# Fitting a nanobody to the helix and strands of an ACT domain

How can a binder cover hydrophobic side chains while accommodating the charges and backbone groups beside them? That is the problem posed by this ACT domain-containing protein from an unclassified Marinobacter, where the site spans a helix, strands and loops. Burying nonpolar surface is generally favorable, but burying a polar group without a partner is costly.

The target sequence is: MSQPTAQEYQIDCQMTSEPAALERLCQVVRVRGFEVTDVNASLRDQQWRIALTVRGSRSVEMLRKQLEKLHTVERVIADAALRVTQRSA

The starting nanobody (VHH) is: QVQLQESGGGSVQAGGSLTLSCAASGYTSSIYMTGWFRQAPGKENEGVAAILRSGGSTTYADSVKGRFTISRDNAKDTVYLRMNSLKPEDTAIYYCASLTSDRRTRPLDLYWGQGTQVTVSS

In silico complex, binder last:
Amino acid sequence: MSQPTAQEYQIDCQMTSEPAALERLCQVVRVRGFEVTDVNASLRDQQWRIALTVRGSRSVEMLRKQLEKLHTVERVIADAALRVTQRSA
Amino acid sequence: QVQLQESGGGSVQAGGSLTLSCAASGYTSSIYMTGWFRQAPGKENEGVAAILRSGGSTTYADSVKGRFTISRDNAKDTVYLRMNSLKPEDTAIYYCASLTSDRRTRPLDLYWGQGTQVTVSS
């Protein structure tokens, strides 16, 4: 019996620096059931740019849509993490 | 769960220095990032600096780059914010916050300290 393979995704959120923005981000990620395997962050123009590496088998598009609904979030980009695997012929 | 306690705030003349500390206790192995935020009277809360647990990468708001340095002492579970060349506009309550992920079922949580006042006189 095969199991769904968990995939890694890069989620880039640009948001206001308000404490509520970060709290809401945490709530949405938790509810969608993705594991966070890395966090990166930068500050620019008084905004947080939060980059998460997440892993899960659920729909990342649904995660992205939920994050975009937050009024403190200006932009969300979600991409599959690039994976390069060499194969022997 | 994680608890954070700030310390090191106070009053200083413009051009002076202060070092803030953010001591973490509890499930500190779950912390991925700790950051400093500040709120001046009548202004929105803003991010100041952050340090990532993995790799120790740092980031700073443009307004404090070159003046503030964030660092971490893993043996003490403490993050520091060394603030040099302080200006009156740096006057604020400073808060630390940590983003955590402690299990697969709790992918991201946020914990806050209670805040410490920094006052810079001209």

All structures here are computed models, and all binding outcomes are predictions rather than measurements. Numbering runs sequentially along each chain and follows no antibody scheme. Every swap is in the binder, and each variant is built from and compared with the current lead, the best design so far.

## CDR1 and CDR3 across the strands and helix

The binder is first altered by Y32W+L99S. In CDR1, Y32 lies against target T37, D38 and V39 and hydrogen-bonds to the backbone of V36, while binder L99 in CDR3 grazes target C26 and V39. The predicted grip is greatly loosened, and no reliable pose emerges. The larger ring or the loss of leucine could be responsible.

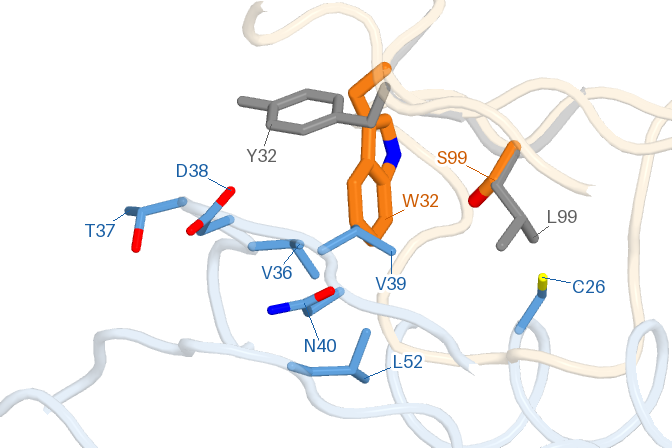
Y32W+L99S is laid onto the earlier pose near target C26 and V36 to N40, with old side chains gray, new ones orange and target residues blue. Dashes in these pictures mark polar contacts in a single prediction; the description keeps to bonds found in a majority of the models.

L108G+D109R changes CDR3, where L108 nestles among target C26, V29, V36 and L52, and binder D109 forms a salt bridge with target R30. The modeled interaction loses much of its strength, leaving no dependable pose. Glycine removes a hydrophobic side chain and arginine reverses a paired charge, so either could do harm.

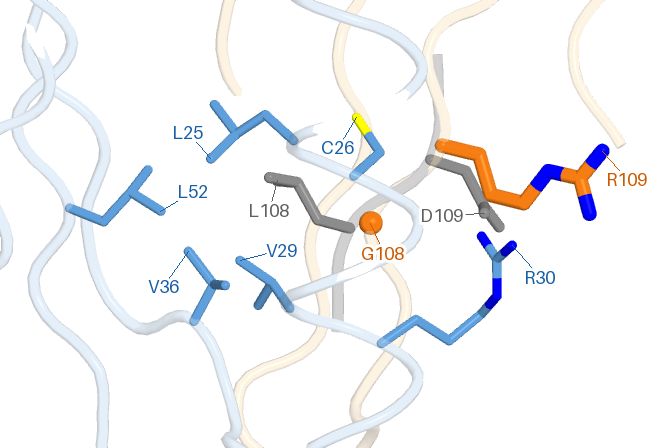
L108G+D109R is laid onto the earlier pose beside target C26, V29, R30 and V36.

P107D replaces a CDR3 proline that rests on target R30. All told, the variant is predicted to bind about as before, and the starting design remains the lead. D107 only brushes R30, while binder R103 gains contact with target E35. An opposite charge nearby apparently offers little without close pairing.

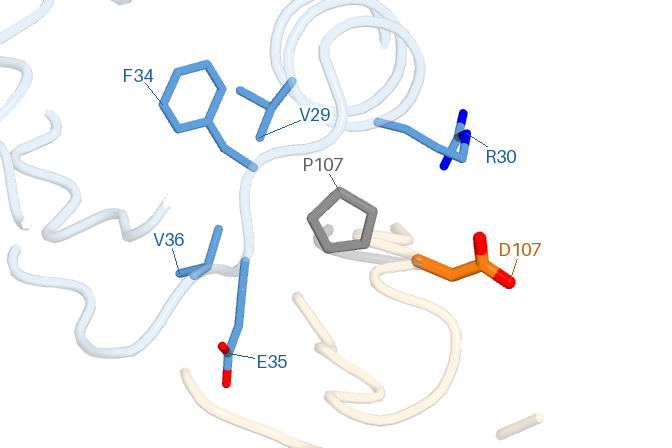
P107D is shown with target R30, F34 and E35.

P107Y puts an aromatic ring in place of that same proline against target R30. The predicted grip tightens, and this variant becomes the current lead. Y107 keeps the R30 contact, and binder L99 settles against target V39. A broad ring may suit arginine's long chain and flat charged group.

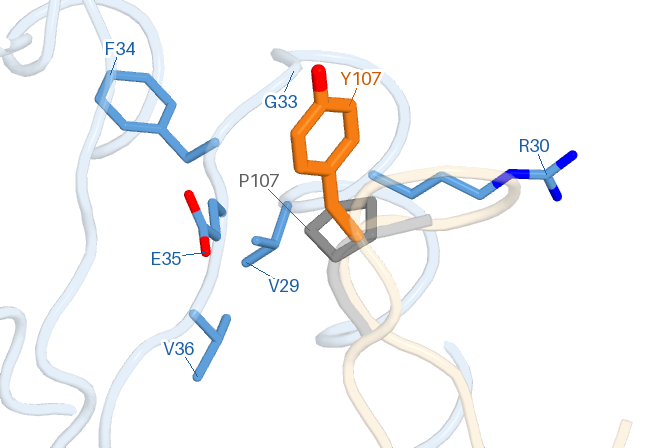
P107Y is shown with target R30, G33 and F34.

L99R replaces the leucine now touching target V39. The computed interaction is far weaker than the lead's, with no trustworthy placement. A likely cause is the cost of bringing a long, charged side chain against a nonpolar one.

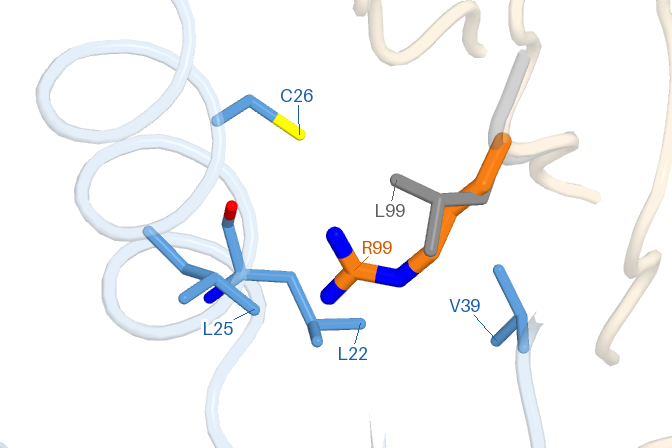
L99R is laid onto the earlier pose near target L22, C26 and V39.

L108I moves the branch point of the side chain that meets target C26, V36 and L52. The variant is predicted to bind far more weakly, and its pose is uncertain. Since these isomers are similarly hydrophobic, the result points to shape: branching next to the backbone may spoil the fit.

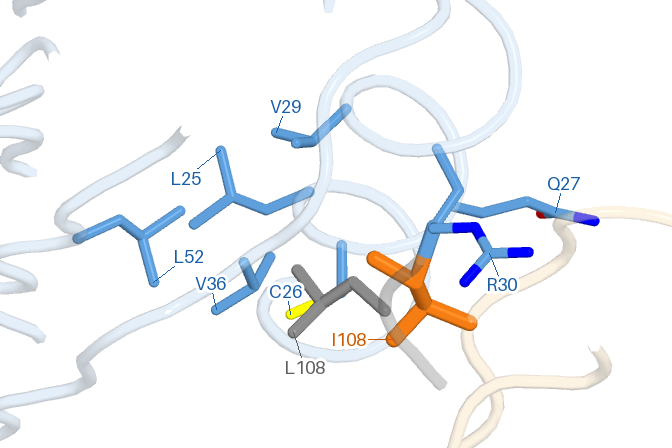
L108I is shown among target C26, V29, V36 and L52.

## CDR2 and CDR3 side chains

L52N+L110W alters binder L52 in CDR2, which touches target N40, and binder L110 in CDR3, which lies on target helix residues L22 and E23. The expected grip loosens sharply, with no convincing pose. Lost nonpolar contact or crowding by tryptophan could explain this, but the pair does not separate them.

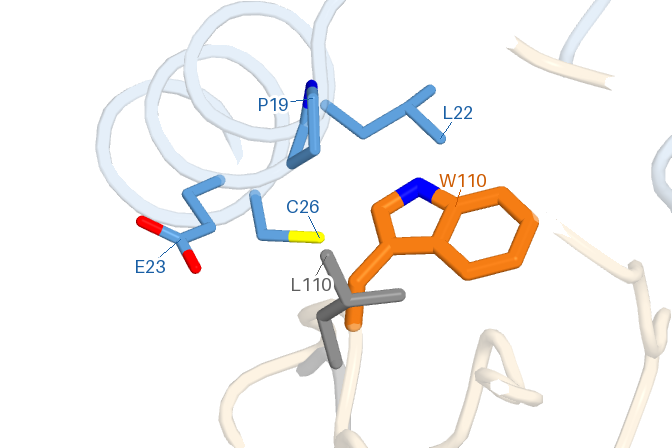
The L110W swap is laid onto the earlier pose by target P19, L22, E23 and C26.

L99G+L108V shortens binder L99, which meets target V39, and binder L108, which meets target C26, V36 and L52. The predicted interaction falls far below the lead's, and the binder cannot be placed reliably. Trimming both side chains may leave hydrophobic space unfilled.

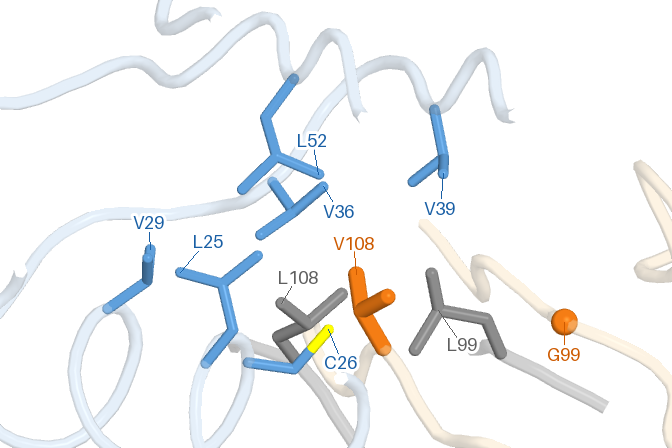
L99G+L108V is shown with target C26, V36, V39 and L52.

R103K exchanges one positive CDR3 residue for another, where arginine only skims target E35. Overall, predicted binding is about the same, and R103 stays. Lysine skims E35 too, suggesting that either charged group will serve.

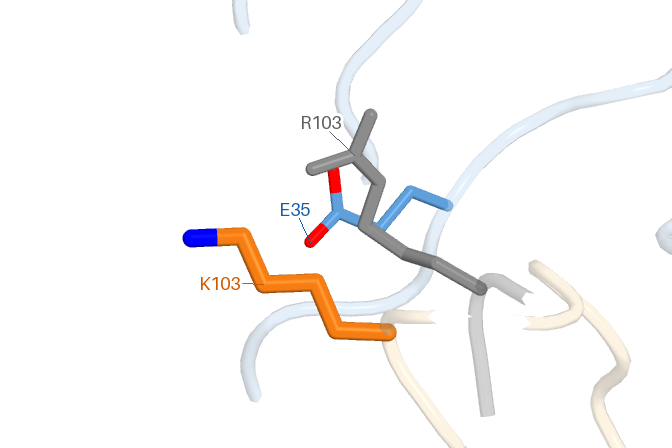
R103K is shown beside target E35.

R103L removes the charge from this light contact with target E35. The modeled grip becomes much looser, without a settled pose. So slight a contact hardly explains the loss, but the tolerance of lysine suggests that positive charge or polarity matters, perhaps for attraction to E35 or for the loop's shape.

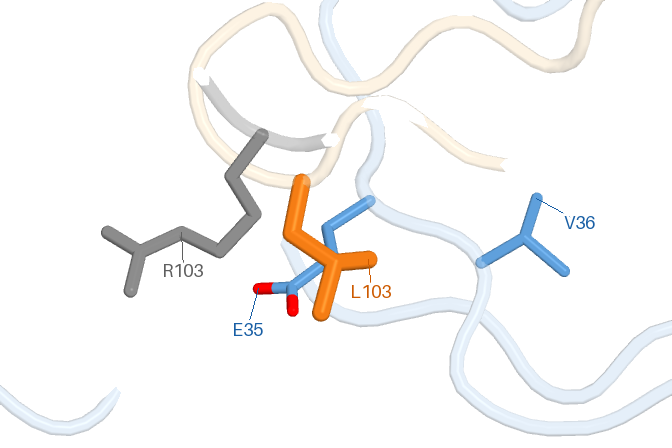
R103L is laid onto the earlier pose near target E35 and V36.

## The strand face and the neighboring helix

Y32F removes the hydroxyl from the ring lying over target T37, D38 and V39. The interaction roughly keeps its predicted strength, and the lead is unchanged. F32 still covers D38 and V39, so the hydroxyl and the T37 contact seem dispensable.

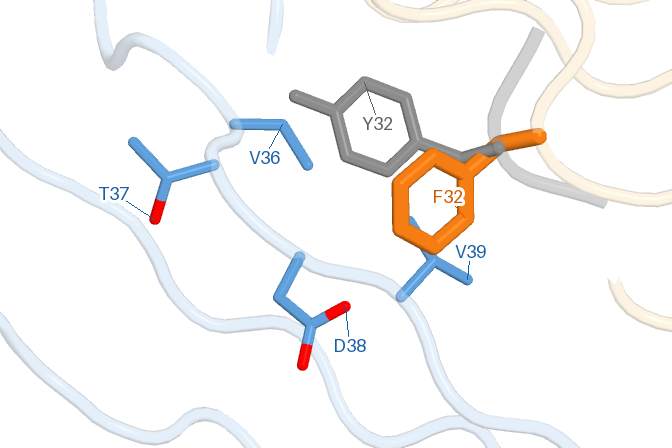
Y32F is shown over target V36, T37, D38 and V39.

L52F enlarges the binder's CDR2 leucine next to target N40. All told, this variant is expected to bind far more weakly. No clear pose is available to explain why, though a rigid ring may be too bulky against the strand.

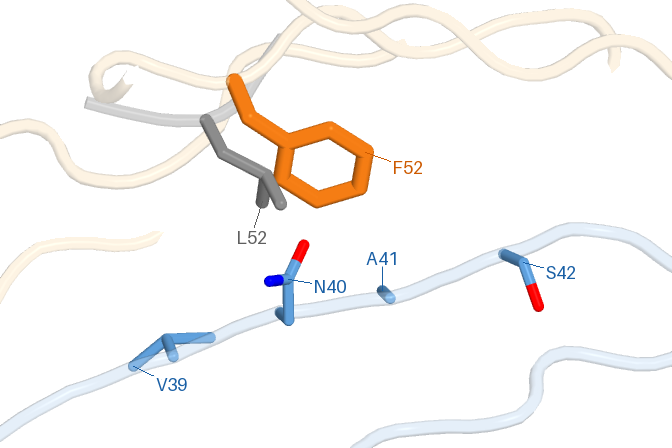
Binder swap L52F is shown with target N40, A41 and S42.

Y32L+L110I replaces the ring over target T37, D38 and V39 and reshapes the leucine on target L22 and E23. The computed grip tightens, and both swaps are carried forward. Binder L32 touches only target V39, which binder L99 no longer presses against, while binder I110 adds target C26 to L22 and E23. A better fit to the helix is plausible, although neither swap is tested alone.

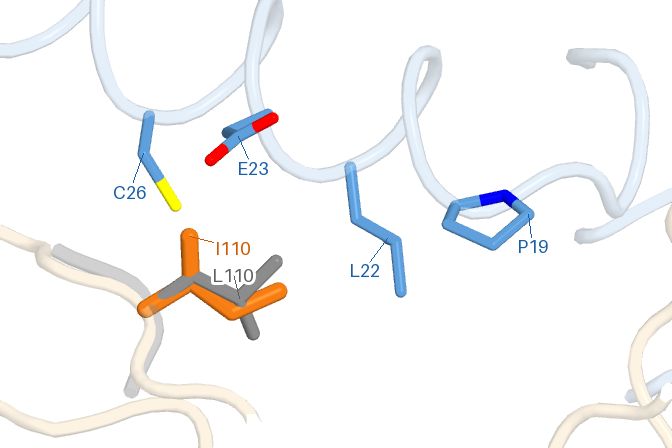
The L110I swap is shown against target L22, E23 and C26.

S101T adds a methyl group to a CDR3 serine that, in the current lead, hydrogen-bonds to the backbone of target V36. The interaction gains predicted strength, and T101 joins the lead. It rests against V36 in place of that hydrogen bond, and binder M33 gains contact with target W48. The added nonpolar contact may outweigh the lost bond.

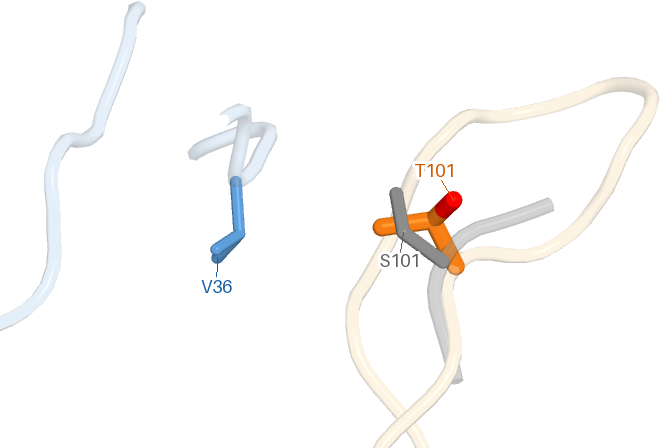
S101T is shown beside target V36.

## Where the helix meets the strand

Y107I replaces a ring that now spans target R30, G33 and F34. The variant is predicted to bind more weakly, so tyrosine stays. I107 reaches only R30. Binder L32 loses a contact it had acquired with target D38, binder M33 leaves target W48, and binder T101 trades packing on target V36 for a hydrogen bond to its backbone. The ring's reach probably helps seat the wider interface.

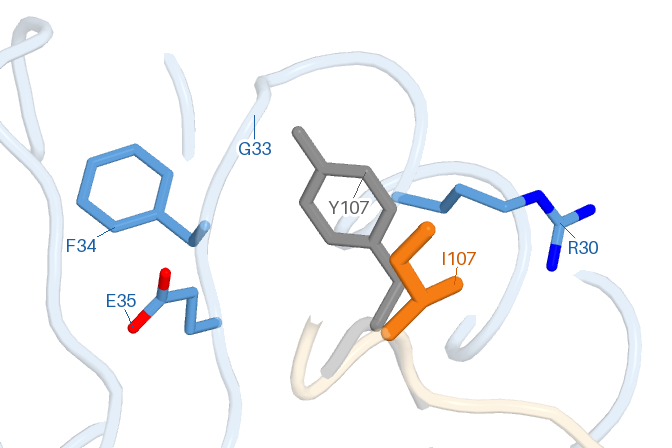
Y107I is shown with target R30, G33 and F34.

The binder is next altered by L99M+L108Y. Its L99 lightly touches target C26 and V39, and its L108 sits against target C26 and V36. The predicted grip is greatly loosened, and no credible pose results. Tyrosine may crowd the site, though methionine could also contribute.

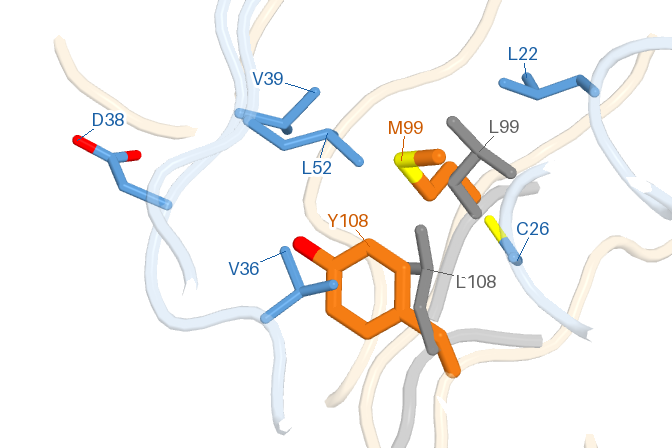
L99M+L108Y is shown near target C26, V36 and V39.

L108Y alone isolates the change against target C26 and V36. The modeled interaction again loses much of its strength, and the pose is unresolved. Tyrosine is therefore sufficient for a large predicted loss, probably because its bulky, polar-tipped ring cannot fit where leucine does.

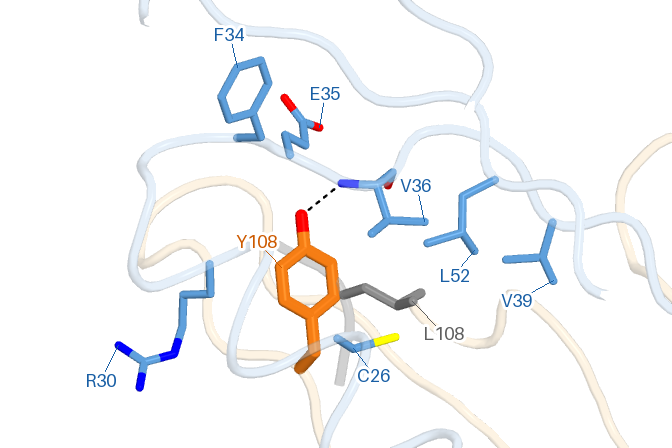
L108Y is shown among target C26, R30, V36 and L52.

L108V places a shorter side chain at the same contact with target C26 and V36. Predicted binding is far weaker. V108 still touches both, as well as target V29, and binder T101 gains a hydrogen bond to the V36 backbone. However, binder R106 loses its backbone-to-backbone hydrogen bond with target V36, and binder Y107 and M33 lose target F34 and W48, respectively. The loop may shift to seat valine at its neighbors' expense.

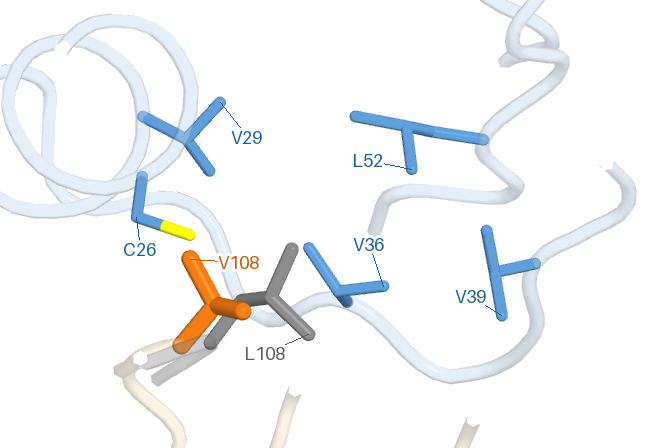
L108V is shown with target C26, V29 and V36.

L32F returns a ring to CDR1, where leucine touches target D38 and V39. The predicted grip stays about as it was, and L32 is retained. F32 extends to target V36 and T37 as well, but binder T101 loses its packing against V36, so the changes may offset each other.

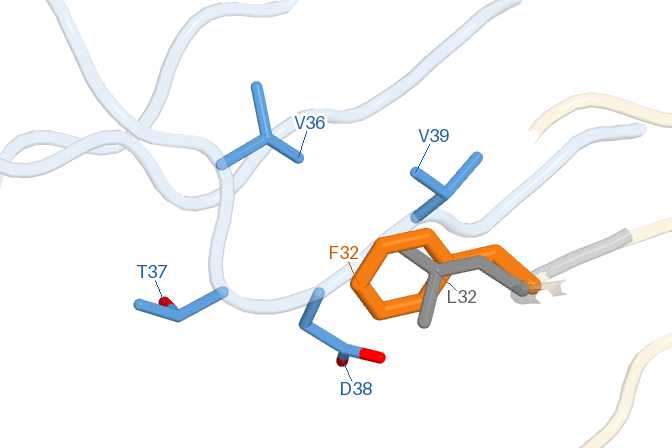
L32F is shown over target V36, T37, D38 and V39.

## The interface as a whole

The best design carries Y32L+S101T+P107Y+L110I. It is predicted to bind far better than the starting nanobody, and its interface is modeled with confidence.

Its sequence is: QVQLQESGGGSVQAGGSLTLSCAASGYTSSILMTGWFRQAPGKENEGVAAILRSGGSTTYADSVKGRFTISRDNAKDTVYLRMNSLKPEDTAIYYCASLTTDRRTRYLDIYWGQGTQVTVSS

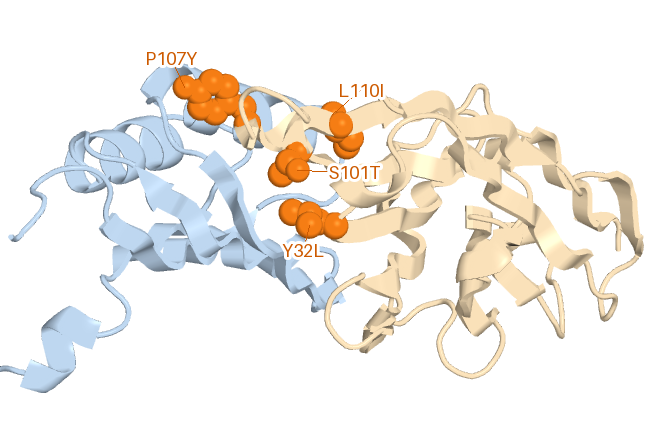
The final complex shows the target in pale blue and the binder in pale orange, with side chains that differ from the start as orange spheres.

The predictions favor a closely fitted CDR3 between the target's helix and strand. Leucine is preferred at binder position 108, against target C26 and V36, with tyrosine at 107 across target R30, G33 and F34. They also favor threonine at binder position 101 and a positive side chain at 103, near target E35. The backbone hydrogen bond from binder R106 to target V36 appears worth preserving.

Binder I110, on the helix, is favored together with L32, although position 32 accepts phenylalanine about equally well. Leucine remains the choice at binder position 52, beside target N40. Binder F37 on target L22 and W48, binder T59 on target S42 and L43, and binder W112 on target P19 and E23 also support the modeled interface, but no swap tests them.

The predictions argue against isoleucine, valine or tyrosine at binder position 108, arginine at 99, leucine at 103, isoleucine at 107 and phenylalanine at 52. In these models, a hydrophobic side chain helps only when its size and branching suit the surface it covers.